Replacements in a minibinder against a Streptomyces DUF4145 protein

The target is a DUF4145 domain-containing protein from an unclassified Streptomyces.

Target sequence: MHTLWGAIDQPDDVIEHSPTGAIVSAWNALQTFAEEILTLYPSVKPRRPMAPGRVPPGELVRMLQQAGLKQDAVALMNALRDLRNTTVHGTAVVTPQAARDFVRGCKTVALLLEELTWPQPNPSGGASH

Starting binder sequence: MDIDEDLKDLRSAAILYFTTASIAEHTDEKSSKSLKKLAKSFLKKIKRLIKKLEKNGIDTKDFIKSIYEDYKEFLER

All structures and binding changes described here are computed predictions for each variant, not measurements.

Design 1. The starting binder is our first template, the best design so far. K8R replaces a helix 1 lysine that has no lasting target contact. Of the two, template and variant, neither is predicted to be the better binder. Arg8 only grazes the target's Trp118, apparently adding little, and Lys8 stays.

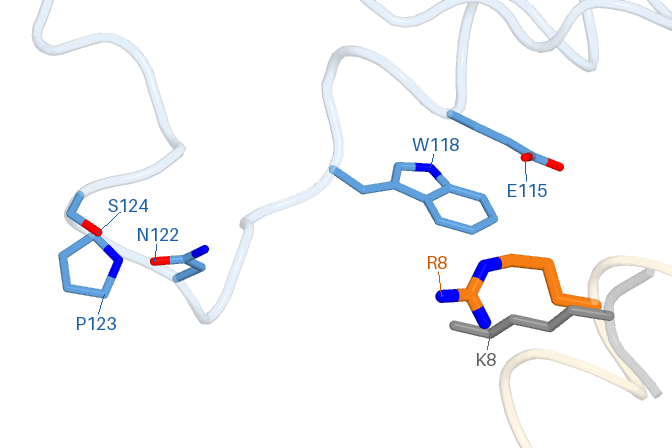
K8R near the target's Glu115 and Trp118, with the old side chain gray, the new one orange and target residues blue. Each close-up shows one of several predicted models, with close polar atoms joined by dashes; the description keeps to bonds found in a majority of the models.

Design 2. K45I replaces a helix 2 lysine salt-bridged to the target's Asp72, and F74Y a helix 3 phenylalanine resting on its Trp5. Together they give a predicted affinity that is severely compromised. The binder shifts, Ile45 hardly reaches Asp72, and Tyr74 lies against the target's Arg104. The lost charge pair is a plausible cause, though the effects cannot be separated. Both are dropped.

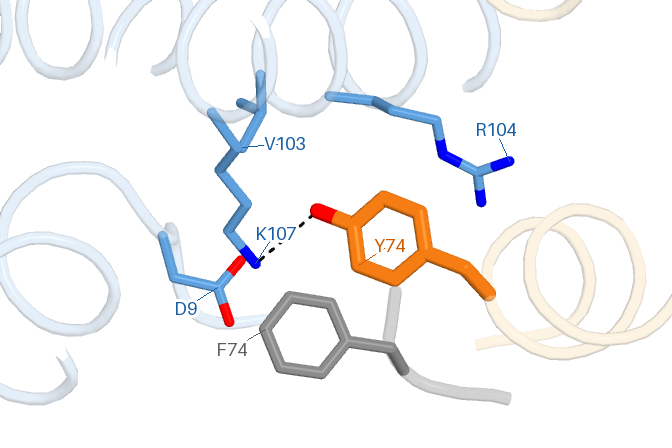
F74Y near the target's Arg104 and Lys107, with the old binder laid onto the new pose.

Design 3. L43A shortens a helix 2 leucine with no stable target contact. With it in place, the modelled binder underperforms the template. Ala43 also makes no contact, although binder Lys8 gains a salt bridge to the target's Glu115. The contacts do not explain the loss; Leu43, which stays, may support the binder's fold.

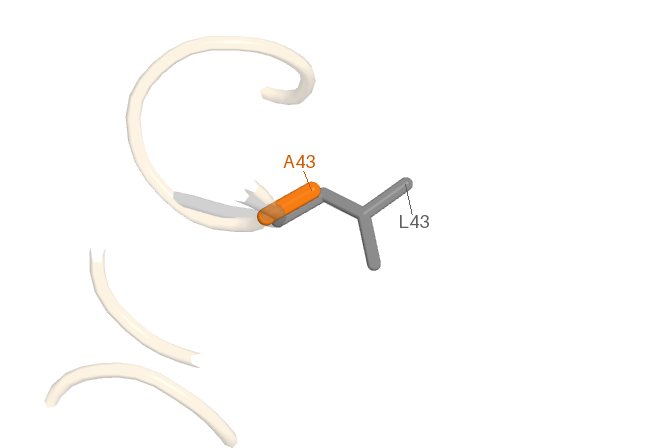
L43A, with no target residue close enough to draw.

Design 4. F42Y adds a hydroxyl to a helix 2 ring lying against the target's Asp72. Of the two, the variant is the better predicted binder, and it becomes the template. Tyr42 keeps that packing and hydrogen-bonds to the target backbone at Asp72 and Leu76. The hydroxyl probably supplies a polar anchor without sacrificing the ring's fit.

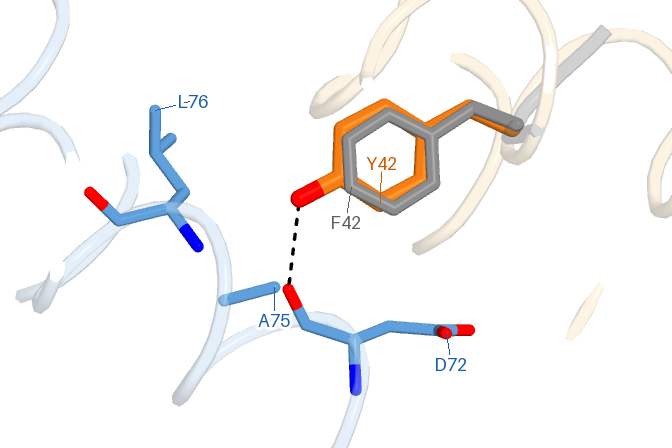
F42Y beside the target's Asp72, Ala75 and Leu76.

Design 5. L16W enlarges a helix 1 leucine nestled among the target's Asp72, Ala73, Leu76 and Leu112. Introduced into the binder, it sharply lowers predicted affinity. The binder can no longer be placed reliably, so the new contacts are unknown. Tryptophan is probably too bulky for this mostly nonpolar patch, and Leu16 stays.

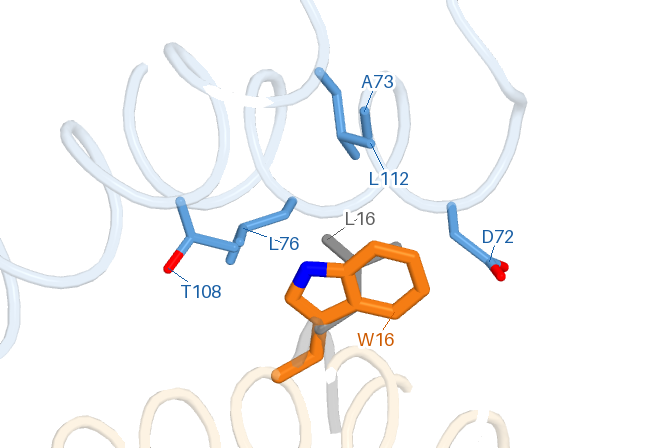
L16W among the target's Ala73, Leu76 and Leu112.

Design 6. F74W enlarges the ring that rests on the target's Trp5. With it in place, the binder is expected to match the template. Trp74 meets the target's Trp5, Lys107 and Thr108, but the broader contact seems to bring no net benefit. Phe74 stays.

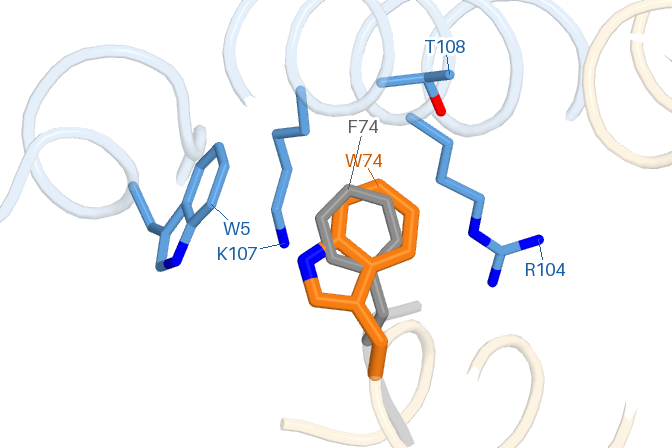
F74W near the target's Trp5, Lys107 and Thr108.

Design 7. I23N replaces a helix 1 isoleucine lying against the target's Asp101, while K45Y replaces the lysine paired with its Asp72. The template is predicted to be by far the better binder, and is kept. Asn23 hydrogen-bonds to the target backbone at Asp101 and Phe102, while Tyr45 only brushes Asp72. The new bonds may not repay the lost salt bridge and nonpolar surface.

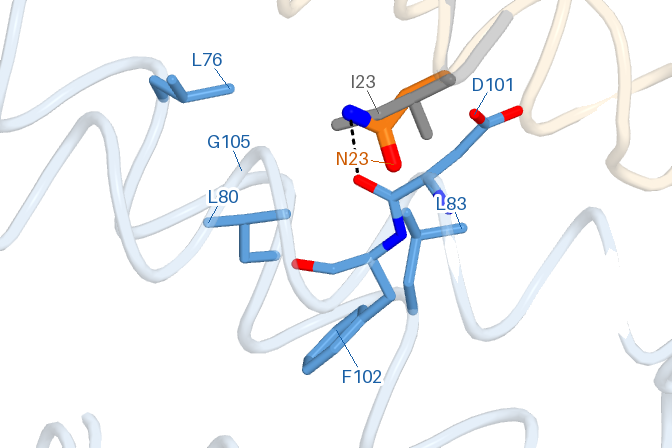
I23N near the target's Leu80, Asp101 and Phe102.

Design 8. F74K exchanges the ring on the target's Trp5 for a flexible, charged chain. Predicted affinity is conserved, and the template is unchanged. Lys74 scarcely reaches Trp5, which suggests that this aromatic contact contributes little.

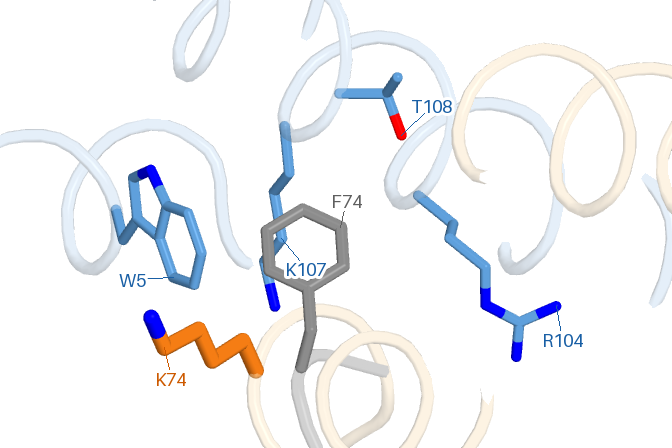
F74K near the target's Trp5 and Lys107.

Design 9. I23S and L75Q make two nonpolar residues polar: Ile23 touches the target's Asp101, and Leu75, in helix 3, its Arg104. With both in place, the modelled binder falls far short of the template, and neither is kept. Ser23 and Gln75 retain those partners, but binder Ser22 loses its hydrogen bond to Asp101. Reduced nonpolar packing at either site could be responsible.

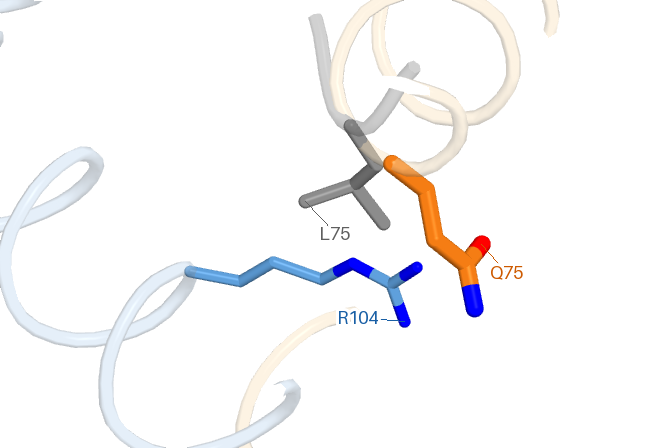
L75Q beside the target's Arg104.

Design 10. E5V replaces a helix 1 glutamate salt-bridged to the target's Lys70, and Y42K the tyrosine bonded to its backbone. Of the two designs, the template remains much the better predicted binder. Val5 loses contact, Lys42 forms a salt bridge with the target's Asp72, and binder Leu16 leaves the target's Leu76. A charge pair may be a poor substitute for the anchored ring, though E5V could share the blame.

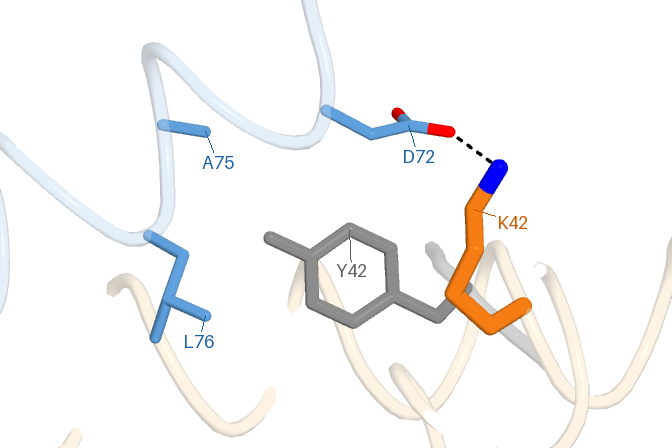
Y42K beside the target's Asp72, Ala75 and Leu76.

Design 11. L75I moves the branch point of the side chain lying against the target's Arg104. Introduced into the binder, it leaves computed affinity about the same, so Leu75 stays. Ile75 keeps the contact, and binder Asp28 now meets the target's Ala92. Either nonpolar shape seems to suit the arginine's hydrocarbon stem.

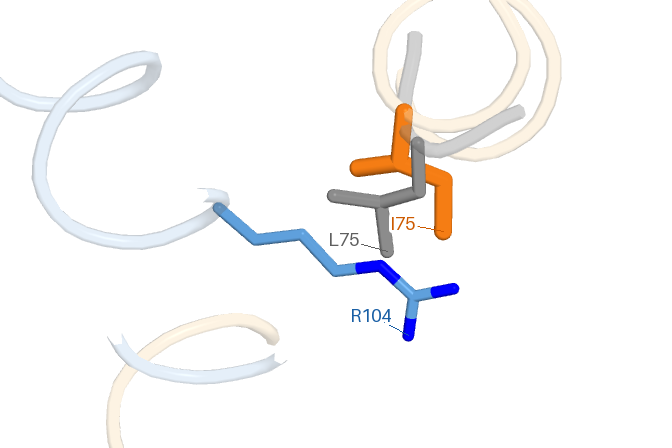
L75I beside the target's Arg104.

Design 12. S22K replaces a helix 1 serine hydrogen-bonded to the target's Asp101, and S66K a helix 3 serine without a steady partner. With both in place, the binder is predicted to outbind the template, and takes over that role. Lys22 only skims Asp101 and Lys66 makes no lasting contact, but binder Arg11 gains a salt bridge to the target's Glu115. That bridge, or lysine's greater preference for helices, may help; neither replacement can be credited alone.

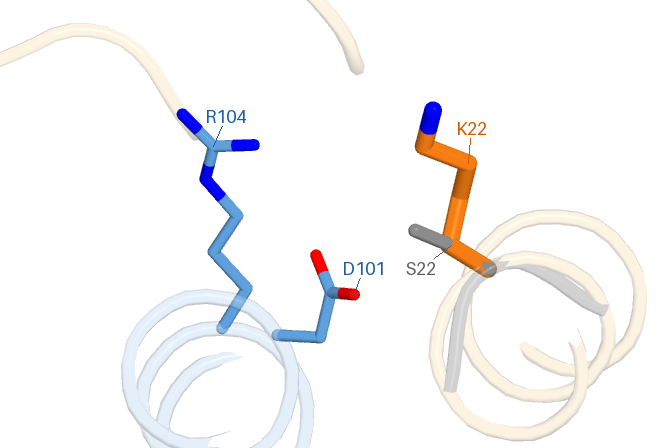
S22K near the target's Asp101 and Arg104.

Design 13. M1S changes the binder's first residue, in a loop with no persistent target contact. Of the two, the better predicted binder is the variant, which becomes the template. Ser1 makes no contact either, and binder Glu5 loses its salt bridge to the target's Lys70. The contacts leave this gain unexplained.

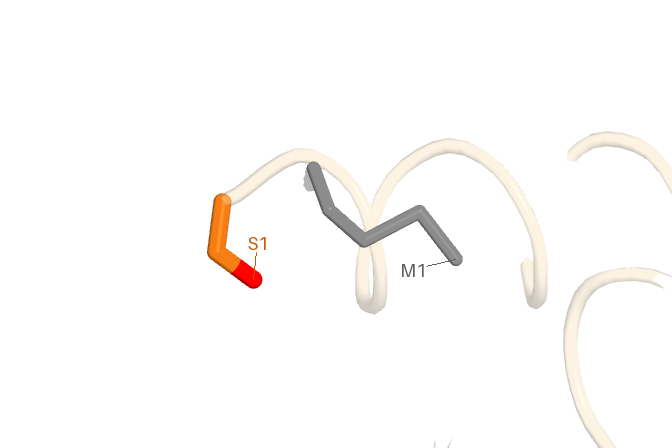
M1S, with the old binder laid onto the new pose and no target residue close enough to draw.

Design 14. L16M puts an unbranched chain where leucine touches the target's Asp72, Ala73, Leu76 and Leu112. Predicted affinity is badly compromised, so Leu16 stays. Met16 keeps only Asp72 and Leu76. Binder Ile15 also leaves the target's Thr108 and Leu112, and binder Arg11 loses its salt bridge, although contacts form farther along the chain. Leucine's particular shape probably seats this part of helix 1, which would fit the tryptophan result too.

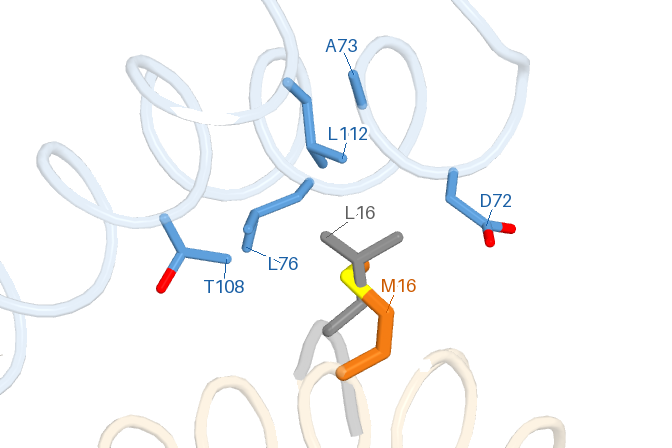
L16M among the target's Ala73, Leu76 and Leu112.

Design 15. I23V trims the isoleucine on the target's Asp101, and K45R changes the lysine that both lies against and pairs with its Asp72. With these in place, the binder is expected to underperform the template, which stands. Val23 still touches Asp101, while Arg45 keeps the salt bridge without the packing. A looser fit at either position may explain the decline.

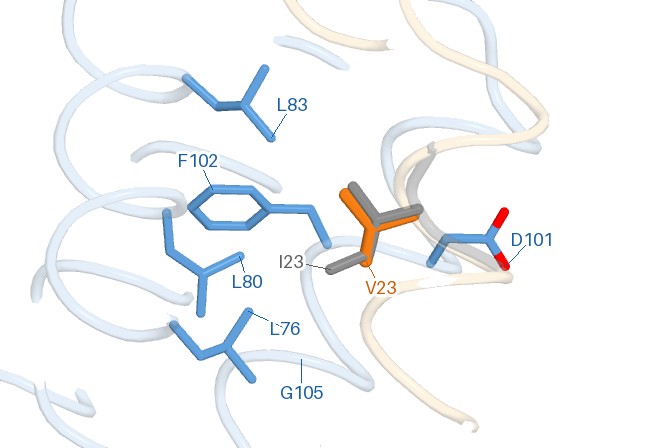
I23V near the target's Leu80, Asp101 and Phe102.

Design 16. Y42G removes the side chain that rests on the target's Asp72 and bonds to its backbone. Of the two, the template is predicted to bind far better, and is retained. Gly42 has no stable target contact. Losing both ring and hydroxyl is the likely cause, and glycine may also loosen helix 2.

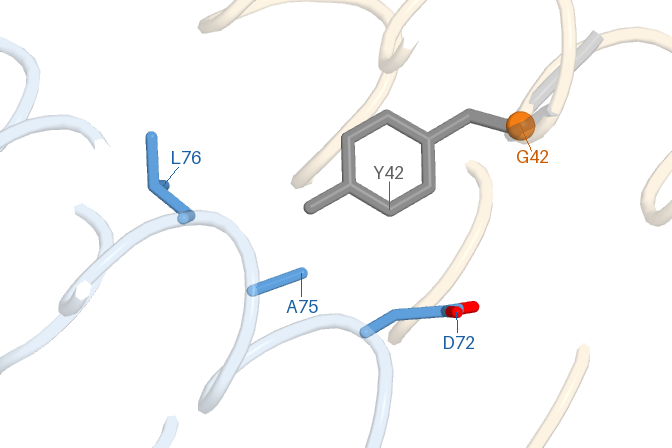
Y42G beside the target's Asp72, Ala75 and Leu76.

Design 17. D9E lengthens a helix 1 aspartate that has no steady partner in this template, and Y42N replaces the tyrosine bonded to the target's Asp72 and Leu76. Together they give a much weaker predicted affinity and are dropped. Glu9 stays unengaged, Asn42 hydrogen-bonds to Asp72, and binder Ile15 and Leu16 each lose some packing. A small polar group probably cannot stand in for the ring, though D9E is not tested alone.

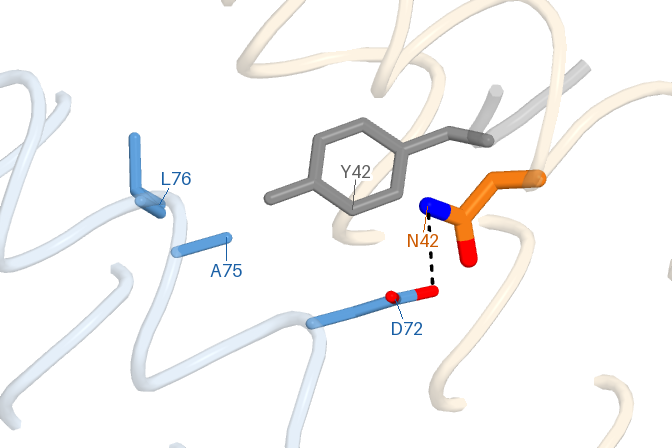
Y42N beside the target's Asp72, Ala75 and Leu76.

The best overall is design 13, which carries M1S, S22K, F42Y and S66K. It is predicted to bind far better than the starting binder, with a confidently modelled interface.

Final binder sequence: SDIDEDLKDLRSAAILYFTTAKIAEHTDEKSSKSLKKLAKSYLKKIKRLIKKLEKNGIDTKDFIKKIYEDYKEFLER

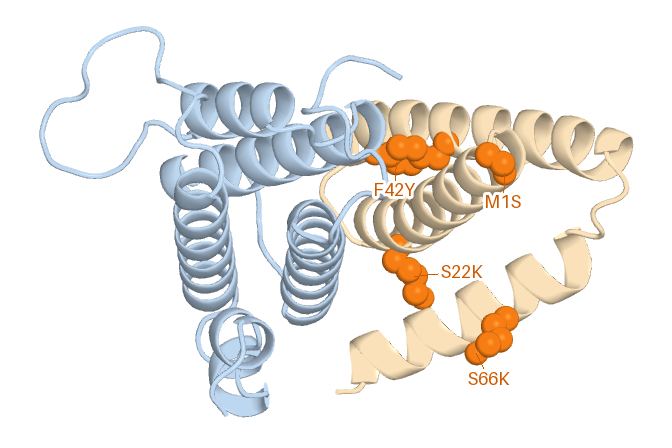
The final complex, with the target pale blue, the binder pale orange and the side chains that differ from the start as orange spheres.

The predictions favor a binder that fits closely around the target's Asp72 and Leu76. The clearest needs are leucine at binder position 16, where both a bulkier and a more flexible chain fare badly, and tyrosine at 42, combining ring packing with backbone hydrogen bonds. Lysine at 45, paired with Asp72, and isoleucine at 23, against the target's Asp101, also seem preferred, though that evidence comes only from double replacements. Along helix 1, Ile15 and Thr19 meet the target's Thr108, Arg11 its Glu115 and His26 its Asp101, but none is tested directly.

Helix 3 looks more forgiving: position 74 accepts tryptophan or lysine, and 75 accepts isoleucine, without predicted gain. The predictions also favor Ser1 and the Lys22 and Lys66 pair in the binder, for less clear reasons. They argue against reshaping binder Leu16, removing the ring at 42, giving up the charge at 45, making 23 smaller or polar, or trimming Leu43 merely because it does not touch the target.